Engineer: The target is the putative ferrous iron transport protein A from Bdellovibrio: MNLHDMTIKSGQSVEITGFAGEDVLRERLHEMGLRVGSIITILGKAPFGGPLLIRFNTSFLALRKEEASCALVMLK

The starting nanobody, numbered sequentially along its chain, is: QLQLVESGGGLVQAGGSMRLSCAASGSISGSAVGWHRQAPGKQRELVAAIGYGVIYYDDSVKGRFTISRDNTKNTVYLQMNSLKVEDTAVYYCARGIISAGSRMYWGQGTQVTVSS

Backbone model:
Amino acid sequence: MNLHDMTIKSGQSVEITGFAGEDVLRERLHEMGLRVGSIITILGKAPFGGPLLIRFNTSFLALRKEEASCALVMLK
Amino acid sequence: QLQLVESGGGLVQAGGSMRLSCAASGSISGSAVGWHRQAPGKQRELVAAIGYGVIYYDDSVKGRFTISRDNTKNTVYLQMNSLKVEDTAVYYCARGIISAGSRMYWGQGTQVTVSS
């Protein structure tokens, strides 16, 4: 599943297992510091396709739907 | 550039209440803002966040803390009720990262001390 998957709930943690989709979007995720093995906590999803708020290390990030869809994840 | 300044900290007895303010130098309507805290010897941790129609609380503060935003004053508040000694920390507000290559920027923070 990817990070935008509707079954992932606020408060759940996921691990990045890979990246897919357009090269430019994958590079953006890497530039934000996301890597295979990164542990992410879901803080919340904006309604109507708005950004996903996540915690990663000591940072919190807002990912657009297109960016979140490029991160392949598994539930922890 | 947008600056965020924390205020409102101080000394309070356990069970008391306190409100922190995070004043922005400009509009924050397109941003998410988080309150973080760092107790001595611990890592800085996200306590609450608000933005994009989302509100988040860490489990340790749910039901006791309330985050809110006043867009006319460009200010984010953290109302802290039923304070405990373990809430003692320096509290920081910061914008969430929305751009590639960006990083969190931290101010001086505001000290909250809860005495028993």
């Amino acid at each position: 599943m990817n990070l935008h998957d509707m079954t992932i709930k606020s408060g759940q943690s996921v691990e990045i297992t890979g990246f897919a989709g357009e090269d430019v979007l994958r590079e953006r995720l890497h530039e934000m510091g996301l890597r295979v093995g990164s542990i992410i906590t879901i803080l919340g999803k904006a309604p109507f396709g708005g950004p996903l708020l996540i915690r990663f290390n000591t940072s919190f990030l807002a990912l657009r739907k297109e960016e979140a869809s490029c991160a392949l994840v598994m539930l922890k | 550039q947008l600056q965020l300044v924390e205020s409102g900290g101080g000394l309070v007895q356990a069970g008391g209440s306190m409100r922190l303010s995070c004043a922005a130098s400009g509009s924050i309507s397109g941003s998410a803002v988080g309150w973080h805290r760092q107790a001595p010897g611990k890592q800085r941790e996200l306590v609450a966040a608000i933005g994009y129609g989302v509100i988040y609380y860490d489990d340790s503060v749910k039901g006791r803390f309330t985050i809110s935003r006043d867009n006319t004053k460009n200010t984010v508040y953290l109302q802290m009720n039923s304070l405990k000694v373990e809430d003692t920390a320096v509290y920081y507000c910061a914008r969430g990262i929305i751009s590639a290559g960006s990083r969190m920027y931290w101010g001086q923070g505001t000290q909250v001390t809860v005495s028993s």

Analyst: All structures and binding outcomes here are computed predictions, not laboratory measurements.

Engineer: What does A32P do? The binder's A32, in CDR1, rests against target L53 and F60.

Analyst: This variant is predicted to bind more tightly and becomes the incumbent. Proline touches the same two residues, so the gain may come from its ring holding the loop in a shape that suits them.

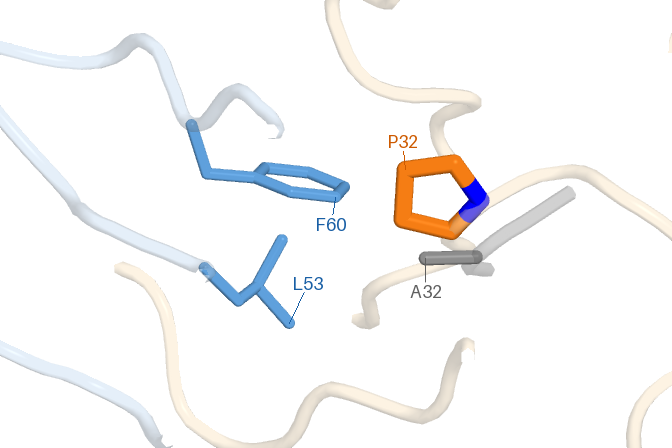
A32P is shown beside target L53 and F60, with the old side chain gray, the new one orange and target residues blue. Dashes in these pictures mark polar contacts in a single prediction; the text counts only contacts that most of the models share.

Engineer: And V33M, next door? That valine only grazes target F60.

Analyst: Predicted binding tightens again, making A32P/V33M the incumbent. Methionine also only grazes F60, so the contacts don't explain the gain.

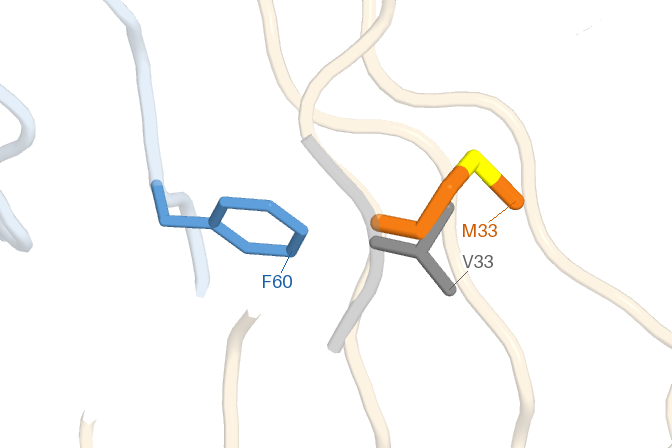
V33M is shown with target F60.

Engineer: In CDR3, the binder's S102 has no lasting contact with the target. What about S102N?

Analyst: It is predicted to bind about as tightly as the incumbent, so serine stays. Asparagine brushes target E31, probably too lightly to matter.

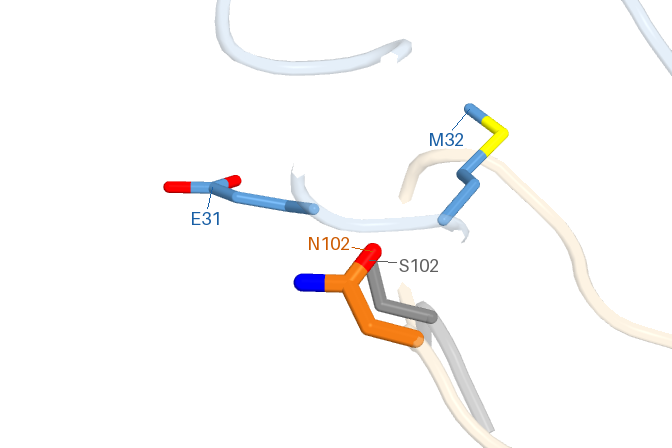
S102N is shown near target E31 and M32.

Engineer: The binder's M104, also in CDR3, lies against target S59 and F60. How does M104D fare?

Analyst: It is predicted to bind more weakly. Aspartate forms a hydrogen bond to S59 but gives up the packing, and binder V54 loses target A46. A polar bond seems a poor trade for nonpolar cover over the F60 ring.

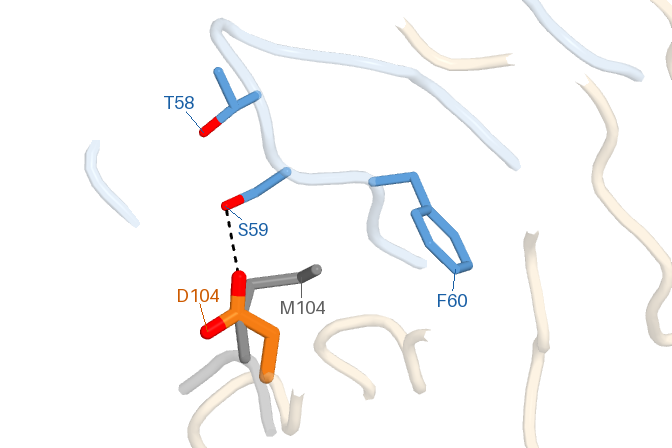
M104D is shown with target T58, S59 and F60.

Engineer: What happens with Y56V? This CDR2 tyrosine leans on target L43 and hydrogen-bonds to target R55.

Analyst: The variant is predicted to bind far more weakly. Valine still reaches L43, but the hydrogen bond is gone. Ring and hydroxyl disappear together, so this mutation alone cannot tell us which matters.

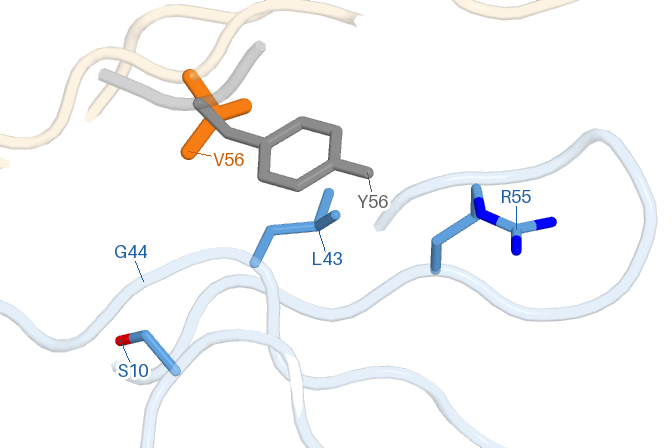
Y56V is shown with target S10, L43, G44 and R55.

Engineer: Nearby in CDR2, binder V54 sits against the target's strand residues G44, K45, A46 and L53. What about V54I?

Analyst: Predicted binding is essentially unchanged, and valine stays. Isoleucine keeps the same partners, suggesting that its extra carbon fits but adds little.

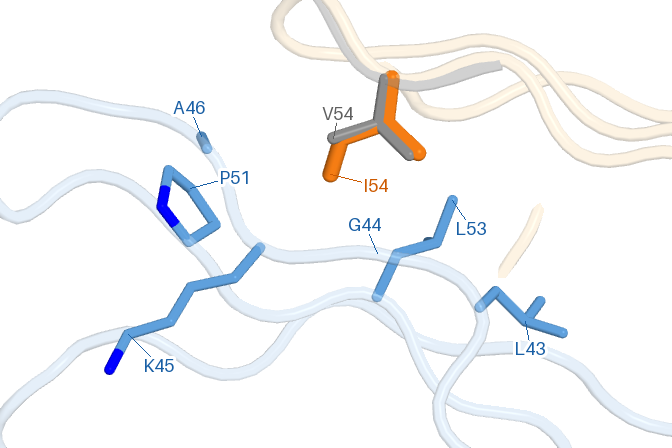
V54I is shown with target G44, K45, A46 and L53.

Engineer: In CDR3, binder I97 touches target M32 and L61, while its backbone hydrogen-bonds to the backbone of target F60 and A62. What does I97L do?

Analyst: The leucine variant is predicted to bind more weakly. The backbone bonds and the L61 contact survive, but the contact with M32, on a target helix, is lost. Isoleucine's branching probably fits that spot better.

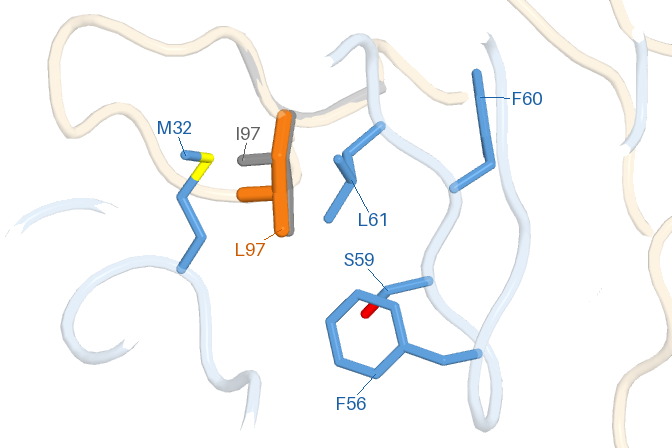
I97L is shown with target M32, F60 and L61.

Engineer: What if V54E puts a glutamate where the binder's valine meets target G44, K45, A46 and L53?

Analyst: Binding is predicted to be far weaker. Glutamate keeps only G44 and K45, and binder Y52 loses target A62. Even with a lysine nearby, a charge is probably costly against the nonpolar A46 and L53.

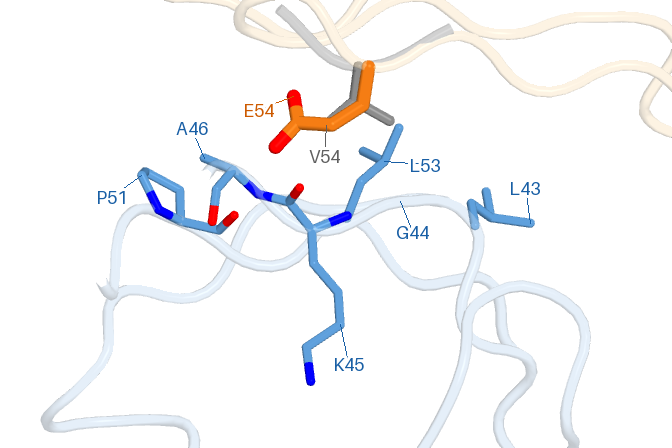
V54E is shown with target G44, K45, A46 and L53.

Engineer: The binder's G96, in CDR3, makes only faint contact with target F60. How does G96L compare with the incumbent?

Analyst: It is predicted to bind more weakly. Leucine reaches target F60, L61 and A62, but the binder shifts. New hydrogen bonds join binder H36 to target S59, and binder R44 and L46 to target T58. Meanwhile, binder P32 leaves target F60, L46 leaves target L43, and H36 loses its bond to the T58 backbone. The added bulk seems to push the binder out of a better fit.

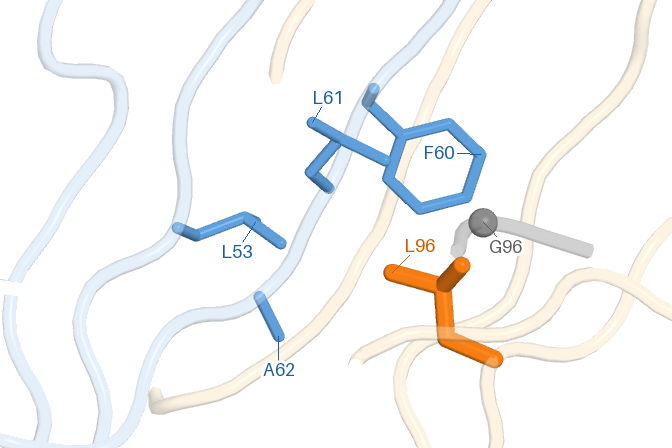
G96L is shown with target L53, F60, L61 and A62.

Engineer: And A49I? This CDR2 alanine just skims target L43 and L53.

Analyst: The prediction is weaker binding. Isoleucine settles against target L53 and F60, but binder L46 loses F60 and binder V54 loses target A46. The larger side chain likely makes its contacts at its neighbors' expense.

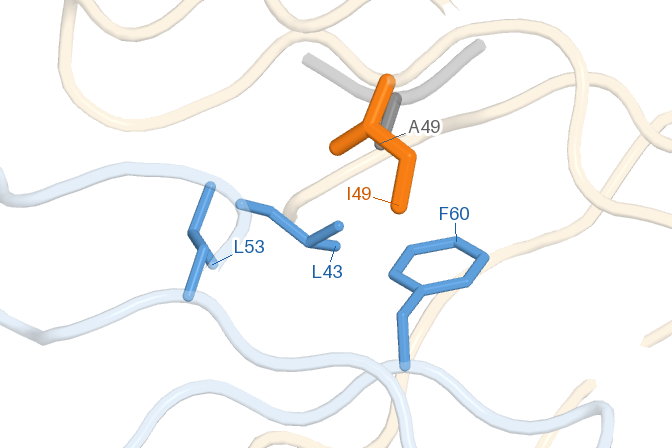
A49I is shown with target L43, L53 and F60.

Engineer: Back at binder Y56, which touches target L43 and bonds to target R55, what does Y56F do?

Analyst: It is predicted to bind about as tightly as the incumbent, which keeps its tyrosine. Phenylalanine retains L43 without the hydrogen bond. That suggests the hydroxyl is dispensable, and that valine suffers from lacking the ring.

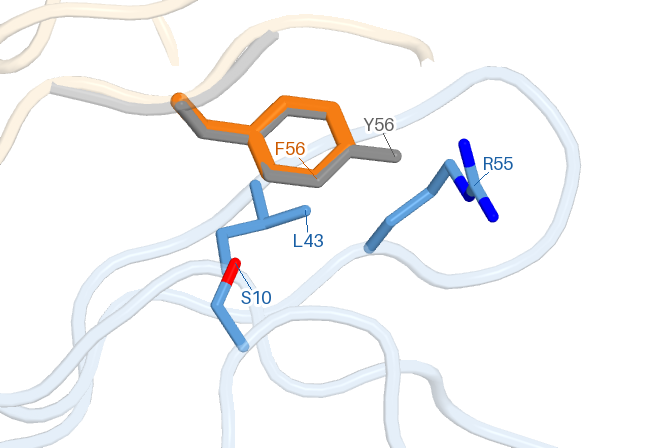
Y56F is shown with target S10, L43 and R55.

Engineer: The incumbent's P32 rests on target L53 and F60. What about P32V?

Analyst: This variant is predicted to bind far more weakly. Valine touches both residues, yet binder I97 loses its backbone bond to target A62. Since alanine, proline and valine all share the same partners, proline's advantage probably lies in its shape and rigidity, which may also help seat CDR3.

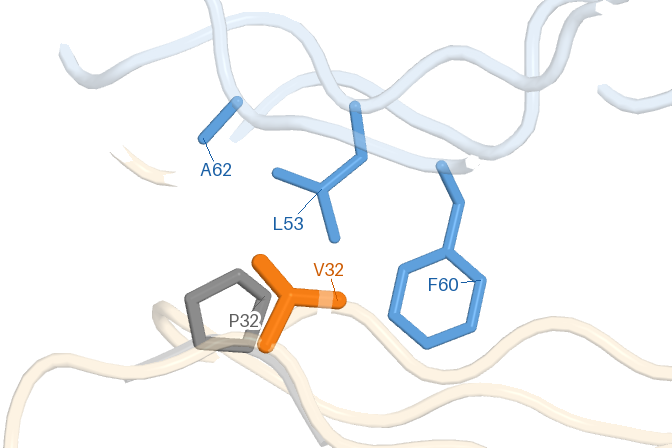
P32V is shown with target L53, F60 and A62.

Engineer: How does Y56L fare, with leucine replacing the tyrosine that meets target L43 and R55?

Analyst: Predicted binding is much weaker. Leucine touches L43 but makes no bond to R55, and binder L46 loses its own L43 contact. With phenylalanine tolerated and both valine and leucine costly, the position appears to need a flat aromatic ring, beyond simply being nonpolar.

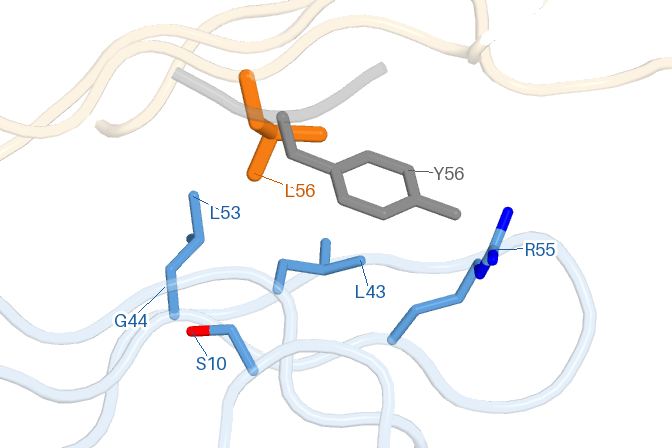
Y56L is shown with target L43, L53 and R55.

Engineer: And V54F, which places a ring where the binder's valine lies against target G44, K45, A46 and L53?

Analyst: It is predicted to bind more weakly. Phenylalanine keeps all those partners and adds target L43, so lost contacts are not the explanation. The ring may be too bulky to sit comfortably where valine and isoleucine fit.

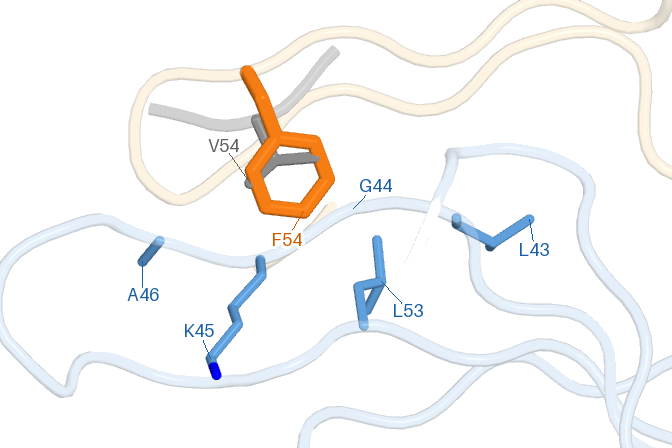
V54F is shown with target L43, G44, K45, A46 and L53.

Engineer: What about S102T, at the CDR3 serine with no stable target partner?

Analyst: Predicted binding stays about level, and the incumbent stands. Threonine finds no steady partner either, consistent with a position at the edge of the interface.

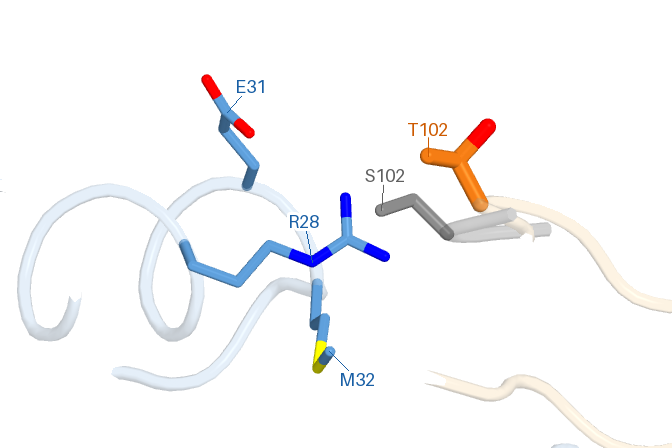
S102T is shown near target R28, E31 and M32.

Engineer: In the incumbent's CDR2, Y52 lies against target P51 and A62. What does Y52M do?

Analyst: The methionine variant is predicted to bind more weakly. It reaches both residues, but binder V54 loses target A46. Aromatic rings often stack well on proline, and a flexible chain may support this loop less firmly.

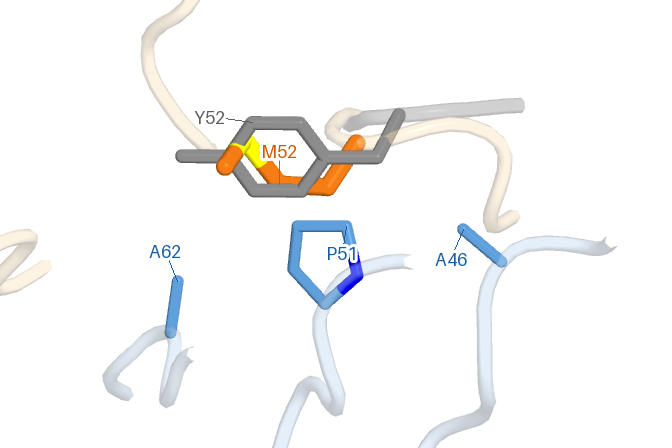
Y52M is shown with target A46, P51 and A62.

Engineer: And R95S? That CDR3 arginine has only a glancing contact with target F60.

Analyst: It is predicted to bind far more weakly. Serine has the same marginal contact, so the interface offers no clear explanation. Arginine might support the binder's own loop structure, but that is conjecture.

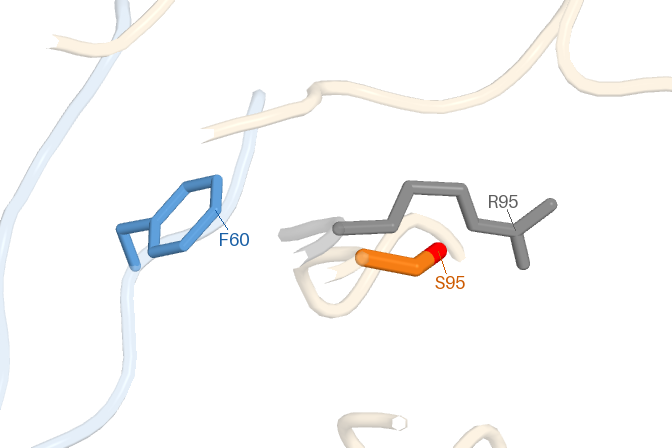
R95S is shown with target F60.

Engineer: Which design comes out best overall?

Analyst: A32P/V33M, which is predicted to bind far more tightly than the start, with moderate confidence in the modelled interface. Its sequence is: QLQLVESGGGLVQAGGSMRLSCAASGSISGSPMGWHRQAPGKQRELVAAIGYGVIYYDDSVKGRFTISRDNTKNTVYLQMNSLKVEDTAVYYCARGIISAGSRMYWGQGTQVTVSS

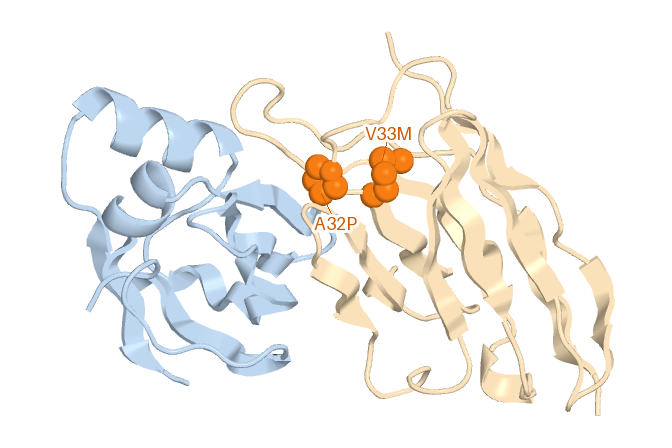
The whole final complex is shown with the target pale blue, the binder pale orange and the side chains from A32P/V33M as orange spheres.

Engineer: What does this target want from a binder?

Analyst: The predictions favor close nonpolar cover over the target's strands, particularly L43, L53 and F60. Binder P32, A94 and M104 gather around F60 along with framework residues H36 and L46, while binder I97 pairs its backbone with target F60 and A62.

On the binder, they favor proline at 32, methionine at 33 and 104, tyrosine at 52, valine or isoleucine at 54, an aromatic ring at 56 and isoleucine at 97. Arginine at 95 is worth keeping although, like M33, it hardly meets the target. Position 102 accepts serine, threonine or asparagine.

They disfavor acidic side chains at binder positions 54 and 104, valine at 32, aliphatic replacements at 56, and bulky residues at 49, 54 and 96, where predicted binding weakens even as the side chain touches more of the target.